The target is an HTH LytTR-type domain-containing protein from Emticicia.

Target sequence: MMNTVKILHKKRVFADEIVMLKGNVNYTELHFKNGKKIILAKTLKILYSTFSEHGFFRINRSNAVNIRYLSKTLENYAVVKLVNNVELNVSRRRRKHLKEFIYETTNI

Starting minibinder sequence: MDEKLRKLLLEYAESEEKDEEGFLKALKKFMKENVKTKKIFYRAIEIMAEIAKKYPELSELLAHEMPYGEDEEEEEEEQ

Backbone model:
Amino acid sequence: MMNTVKILHKKRVFADEIVMLKGNVNYTELHFKNGKKIILAKTLKILYSTFSEHGFFRINRSNAVNIRYLSKTLENYAVVKLVNNVELNVSRRRRKHLKEFIYETTNI
Amino acid sequence: MDEKLRKLLLEYAESEEKDEEGFLKALKKFMKENVKTKKIFYRAIEIMAEIAKKYPELSELLAHEMPYGEDEEEEEEEQ
């Protein structure tokens, strides 16, 4: 199962079905491309550690995005727009790293 | 709702012999009976996450799909 991610001891999901992770202090929302949302009682920090190897990039304290579903970047990587038209701010310290991550992921 | 949910969570978390299947069945029933709106759903999530912070075993059992047909904002359909 090369593209599944373990989100709970007994539960795996396909990473390529998930557009973004949205954290709220003690819980995290998994936003699926079909509009489904699953909420886990785990922090974004914990979940990002397992999703980061699957094309996810943490763009700020509250959000990690799946680069596969990035529609475009705006304002020199200060804002990302996803295929579901959600726009998210990128933390200033992460903009250069995001640019590099995008080039590395899409430079094939 | 809050007190009943906390009691359910703590009874499992503090039990000597963990009845995981019984707990999940009871939690599913509780959510069906007591969680009727998106606002109440997220309140229940907050309580679960708060307690799961203290009891990591709970965090491995708690996953809830947001009620699909209970969104406050309906998508417009072409019609």
């Amino acid at each position: 199962m090369m593209n599944t991610v373990k989100i709970l001891h007994k539960k795996r999901v396909f990473a390529d079905e998930i557009v973004m992770l949205k954290g709220n202090v003690n819980y995290t929302e998994l936003h699926f491309k079909n509009g489904k949302k699953i909420i886990l009682a785990k922090t974004l920090k914990i979940l990002y550690s397992t999703f980061s190897e699957h094309g996810f990039f943490r763009i700020n304290r509250s959000n990690a995005v799946n680069i596969r579903y990035l529609s475009k970047t705006l304002e020199n990587y200060a804002v990302v727009k996803l295929v579901n038209n959600v726009e998210l701010n990128v933390s200033r310290r992460r903009r250069k790293h995001l640019k590099e991550f995008i080039y590395e992921t899409t430079n094939i | 709702m809050d007190e009943k949910l906390r009691k359910l969570l703590l009874e499992y978390a503090e039990s000597e012999e963990k009845d995981e299947e019984g707990f999940l069945k009871a939690l599913k029933k509780f959510m069906k009976e007591n969680v009727k709106t998106k606002k109440i759903f997220y309140r229940a999530i907050e309580i679960m996450a708060e307690i799961a912070k203290k009891y990591p075993e709970l965090s491995e059992l708690l996953a809830h799909e947001m009620p699909y047909g209970e969104d406050e904002e309906e998508e417009e359909e072409e019609q």

All structures and binding effects described here are computed, and none has been measured.

## Trial 1: H64F

The binder substitution H64F leaves predicted binding about the same. This loop residue hydrogen bonds to target I39 backbone to backbone, which phenylalanine can do as readily as histidine. Binder E20 loses its salt bridge to target K10 at no apparent net cost. The starting design remains the parent, the design on which further substitutions are made.

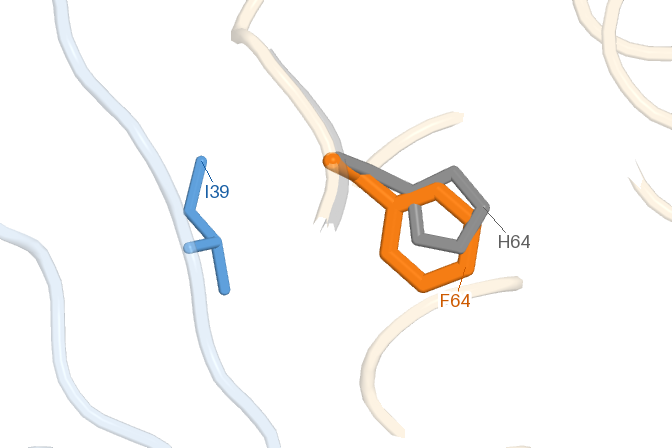
H64F beside target I39, with the old side chain in gray, the new one in orange and the target in blue. Each close-up shows one of several predicted models, with close polar atoms joined by dashes; the description keeps to bonds found in a majority of the models.

## Trial 2: E20I, L62Y, M66T

Together, E20I, L62Y and M66T have a large negative predicted effect. In the parent, E20 pairs with target K10, L62 rests on target A41, and M66 lies against target K37 and I39. The variant cannot be placed reliably, so the lost charge, the bulkier ring and the smaller, more polar threonine are all possible causes.

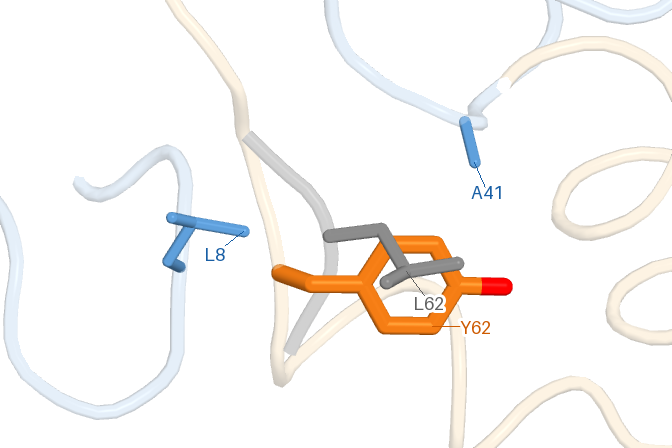
L62Y with target L8 and A41.

## Trial 3: F41L, Y42R, A49V

The calculation strongly disfavors F41L, Y42R and A49V, and finds no dependable binding arrangement. All three lie in binder helix 3, where F41 meets target I39, Y42 contacts target Y27 and hydrogen bonds to target E29, and A49 sits against target N26. Removing both aromatic rings while enlarging the alanine may spoil the fit of this face.

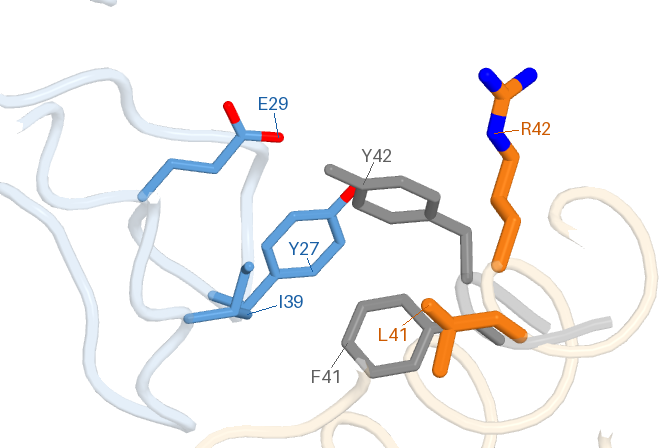
Y42R and F41L overlaid on the parent's pose, with target Y27, E29 and I39.

## Trial 4: A52F, S59A, E60D

With A52F, S59A and E60D, the design is expected to be a much weaker binder. The parent's A52 and S59 only graze the target, whereas E60 bonds to the backbone of target H9 and forms a salt bridge with target K42. A phenyl ring at position 52 might crowd target A41, but the variant's placement is too uncertain to identify a cause.

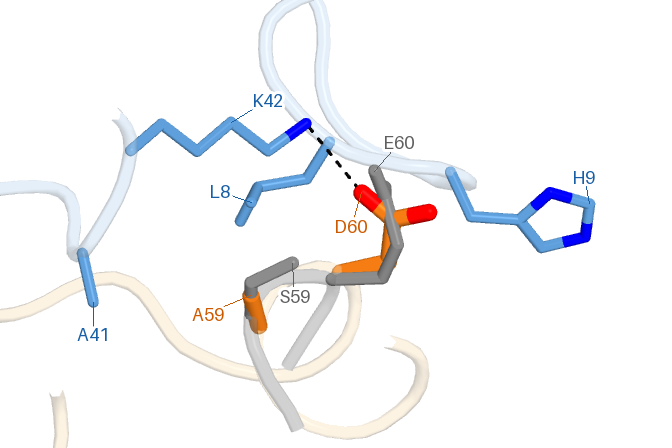
E60D and S59A with target L8, H9, A41 and K42.

## Trial 5: F41N, A52Q, K53R

Combining F41N, A52Q and K53R makes the modelled interaction much weaker, with no well-defined complex. Binder A52 and K53 are peripheral in the parent, while F41 covers target I39. Polar asparagine is a poor partner for that hydrophobic side chain, a plausible explanation that this trial does not isolate.

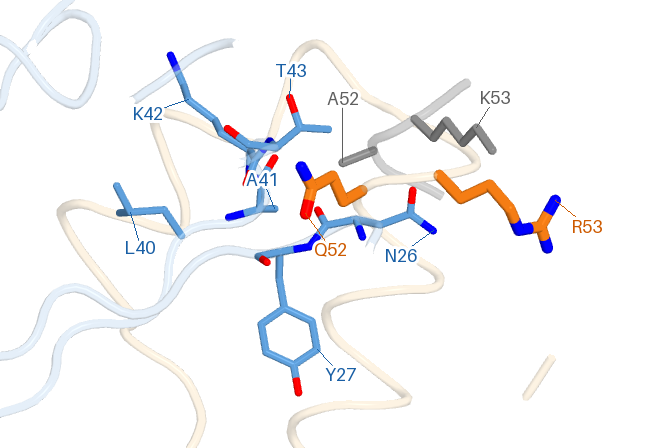
A52Q and K53R overlaid on the parent's pose, with target residues including N26, Y27, A41 and K42.

## Trial 6: Y42K, L62N, H64I

The predicted effect of Y42K, L62N and H64I is strongly negative. The binder gives up the tyrosine that engages target Y27 and E29 and the leucine against target A41, although I64 could in principle retain the backbone bond to target I39. Loss of nonpolar contact may matter, but no trustworthy model of the bound variant emerges.

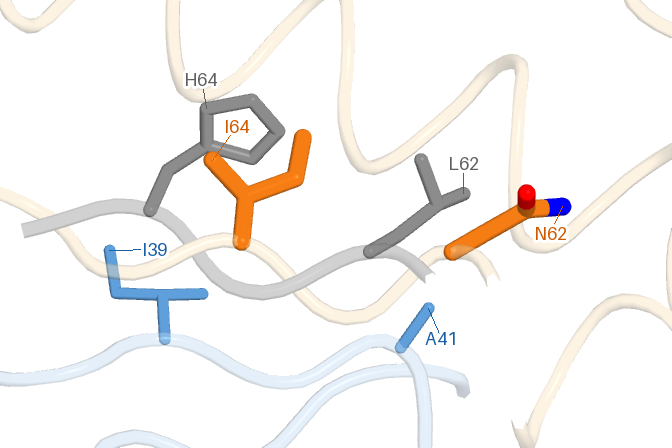
L62N and H64I with target I39 and A41.

## Trial 7: E65W

E65W alone is heavily disfavored by the calculation. In the parent, E65 lies against target K36, between the loop residues that bond to the backbone of a target strand. With tryptophan, the binding mode becomes uncertain. The large ring may disturb this pairing, or a negative charge may be useful near target K36 and K37.

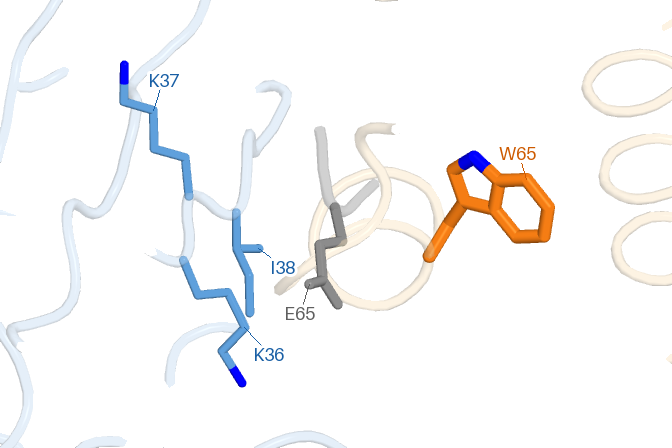
E65W overlaid on the parent's pose, with target K36, K37 and I38.

## Trial 8: M66V

With M66V, the modelled interaction gets stronger. Valine keeps methionine's backbone hydrogen bond to target K37 and its contacts with target K37 and I39, and binder Y42 now also reaches target I39. The contacts at position 66 do not explain the gain, but a compact, hydrophobic, beta-branched residue may favor the extended backbone needed beside a strand. This variant becomes the parent.

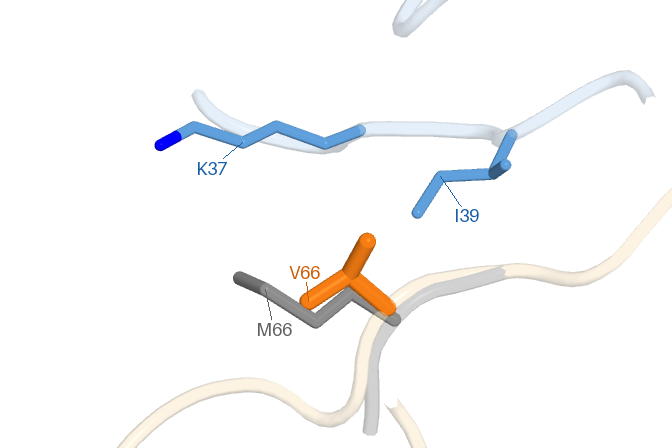
M66V with target K37 and I39.

## Trial 9: M48Y, E60D, H64F

Adding M48Y, E60D and H64F has a positive predicted effect. Y48 lies against target A41, whereas methionine had no consistent partner. The shorter D60 preserves the hydrogen bond to the target H9 backbone and the salt bridge to target K42, and adds close contact with target L8 and H9. F64 retains the backbone bond to target I39. Elsewhere, binder A63 meets target K11 and binder L62 leaves target A41.

H64F was neutral alone, which points tentatively to Y48 or D60, though neither is isolated and E60D also appeared in the disfavored trial 4. All three substitutions join V66 in the new parent.

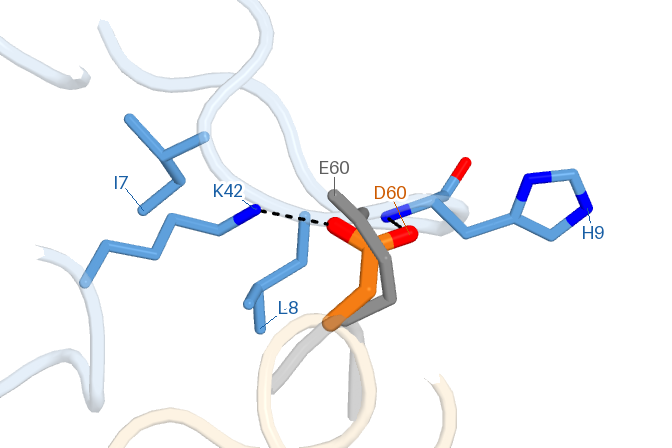
E60D with target I7, L8, H9 and K42.

## Trial 10: F64Y

The F64Y variant is expected to be a far weaker binder than the new parent. The backbone bond to target I39 persists, and binder K53 and L62 even gain contact with target N26 and A41, respectively. These contacts do not account for so large a penalty from an added hydroxyl. The parent keeps F64.

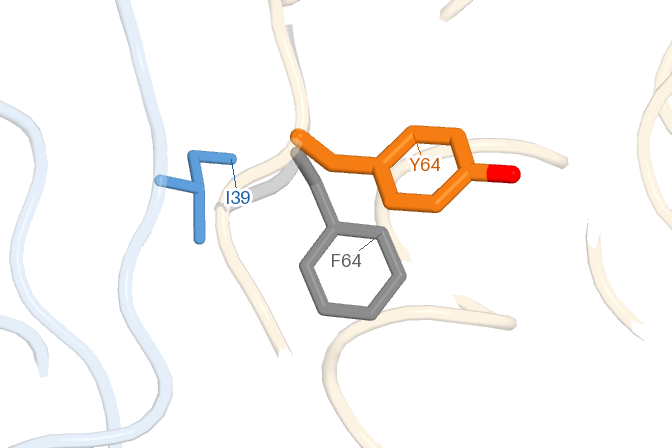
F64Y beside target I39.

## Trial 11: F41W, Y48L, E65A

F41W, Y48L and E65A greatly weaken the modelled interaction. W41 still covers target I39, but L48 does not hold the tyrosine's contact with target A41, and A65 leaves target K36, only brushing target K37 and I38. Binder K53 gains a hydrogen bond to target N26, while binder S59 loses the parent's bond to the target A41 backbone. Packing of binder Y42 on target E29 and binder D60 on target L8 also disappears. The smaller side chains may loosen the interface, although tryptophan could contribute too.

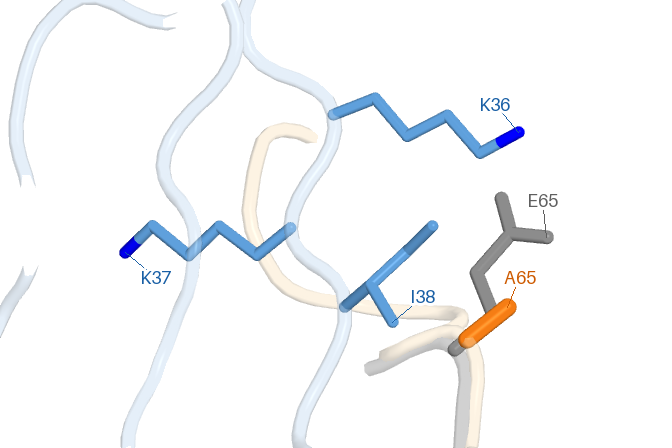
E65A with target K36, K37 and I38.

## Trial 12: F41L, Y42D, E46R

For F41L, Y42D and E46R, the predicted effect is large and negative. In the parent, F41 and Y42 share target I39, Y42 hydrogen bonds to target E29, and E46 only skims target Y27. Aspartate at position 42 would remove a ring and could repel target E29, but there is no reliable bound structure to confirm this.

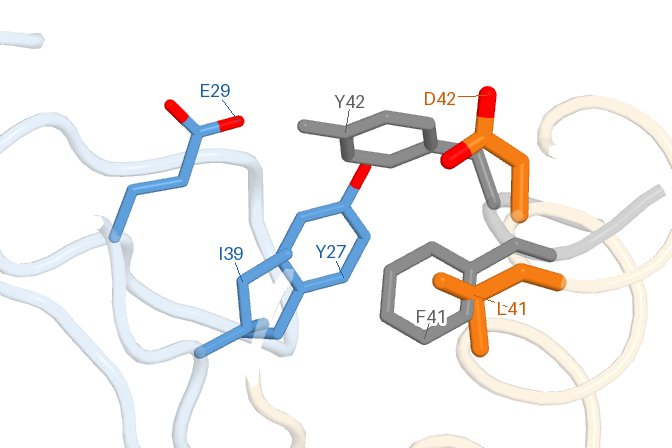
Y42D and F41L with target Y27, E29 and I39.

## Trial 13: Y42R, E50D, A63R

The combination of Y42R, E50D and A63R is strongly disfavored by the calculation. R42 forms a salt bridge with target E29, but both it and binder F41 lose contact with target I39. D50 remains marginal near target N26. R63 reaches target L8 and I38, yet puts a positive charge near target K11, where alanine had rested.

Binder D60 and F64 gain contacts, while binder S59 and E65 lose theirs. Charge repulsion and the loss of helix 3 aromatic packing plausibly outweigh the additions.

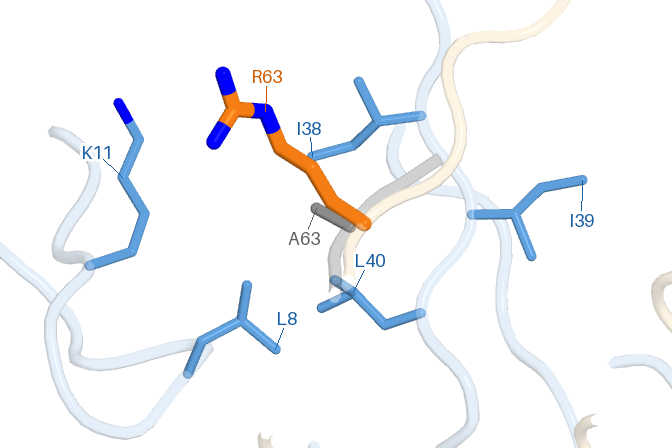
A63R with target L8, K11, I38, I39 and L40.

## Trial 14: V66L

V66L is expected to give a weaker binder. Leucine maintains the backbone bond and packing with target K37 but loses target I39. Binder E65 also leaves target K36, while binder Y42 gains contact with target Y27. Since valine is preferred to both leucine and methionine, compact shape appears to matter here beyond hydrophobicity, and V66 stays.

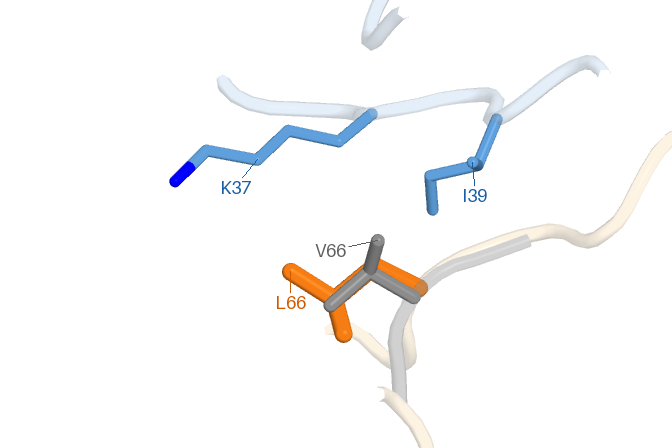
V66L with target K37 and I39.

## Trial 15: Y42I, A49L, F64Q

After Y42I, A49L and F64Q, the modelled interaction is much weaker. I42 cannot make the tyrosine's hydrogen bond to target E29 and scarcely reaches target I39. L49 keeps target Y27 and A41 but loses target N26, and Q64 preserves the backbone bond to target I39.

The binder shifts, so that its Y48 and S59 release target A41, its L62 moves onto that residue, and its E20 pairs with target K10. Altered side-chain shapes on helix 3 may drive this movement.

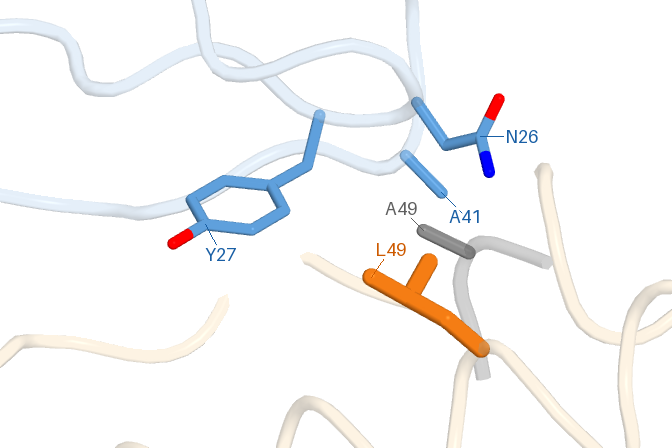
A49L with target N26, Y27 and A41.

## Trial 16: A49H, S59M, E65G

A49H, S59M and E65G have a strongly negative predicted effect and leave the binder's position unresolved. In the parent, A49 nestles among target N26, Y27 and A41, S59 bonds to the target A41 backbone, and E65 meets target K36. Larger residues may not fit the first two sites, and glycine may make the loop too flexible.

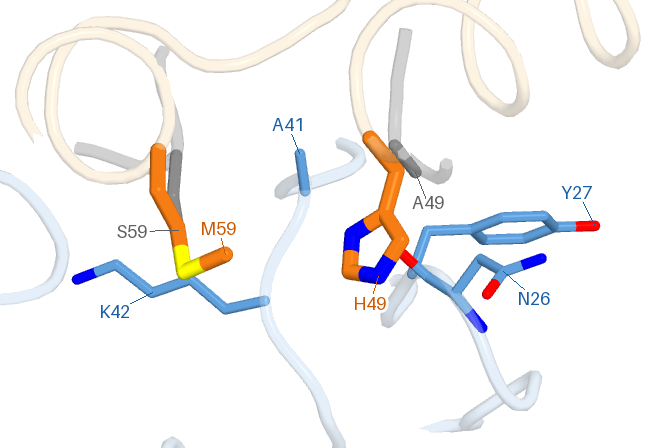
A49H and S59M with target N26, Y27, A41 and K42.

## Trial 17: Y42F, A49M, L61T

Y42F, A49M and L61T are disfavored by a wide margin in the calculation. F42 stays on target I39 but lacks the hydroxyl that bonded to target E29. M49 retains target Y27 and A41 but loses target N26, and position 61 remains peripheral. Binder E20 gains polar contacts with target H9 and K10, and binder D60 a backbone bond with target H9, while binder S59 and A63 release target A41 and K11. The missing hydroxyl and the bulk at position 49 are likely contributors that cannot be separated.

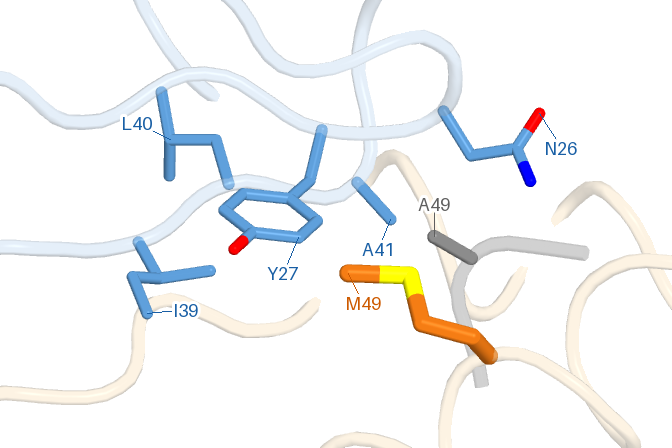
A49M with target N26, Y27, I39, L40 and A41.

## Final design and interface preferences

The best design is the trial 9 variant, carrying M48Y, E60D, H64F and M66V. It is expected to be a much stronger binder than the starting design, and its interface is predicted with confidence.

Final sequence: MDEKLRKLLLEYAESEEKDEEGFLKALKKFMKENVKTKKIFYRAIEIYAEIAKKYPELSDLLAFEVPYGEDEEEEEEEQ

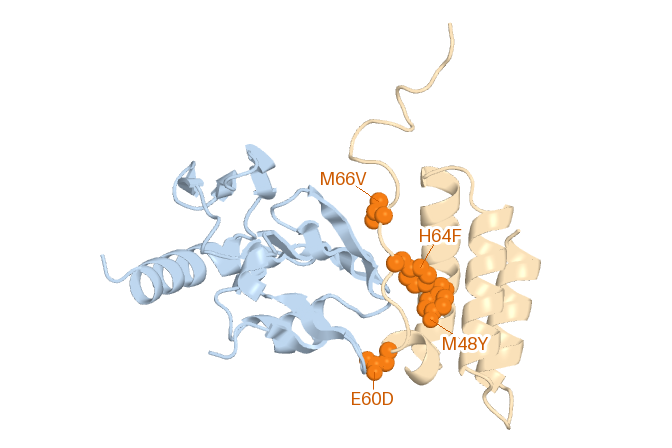
The final complex, with the target in pale blue, the binder in pale orange and the side chains changed from the start as orange spheres.

The predictions favor a binder loop that pairs with the backbone of target I39 and K37 through positions 64 and 66. Single substitutions give the clearest guidance: valine over methionine or leucine at 66, glutamate over tryptophan at 65, and phenylalanine over tyrosine at 64, where histidine also serves in the starting design.

Other preferences are inferred from contacts and combined substitutions. On binder helix 3, the calculations favor hydrophobic F41 and I45 over target I39, a tyrosine at 42 that both covers target I39 and bonds to target E29, a tyrosine at 48 against target A41, and a small alanine at 49 beside target N26 and Y27. On helix 4, they favor a serine at 59 for the target A41 backbone and an acidic residue at 60 for target H9 and K42. Changes to avoid in these models include bulk at binder position 49, loss of the rings at 41 and 42, and positive charge at 63 near target K11.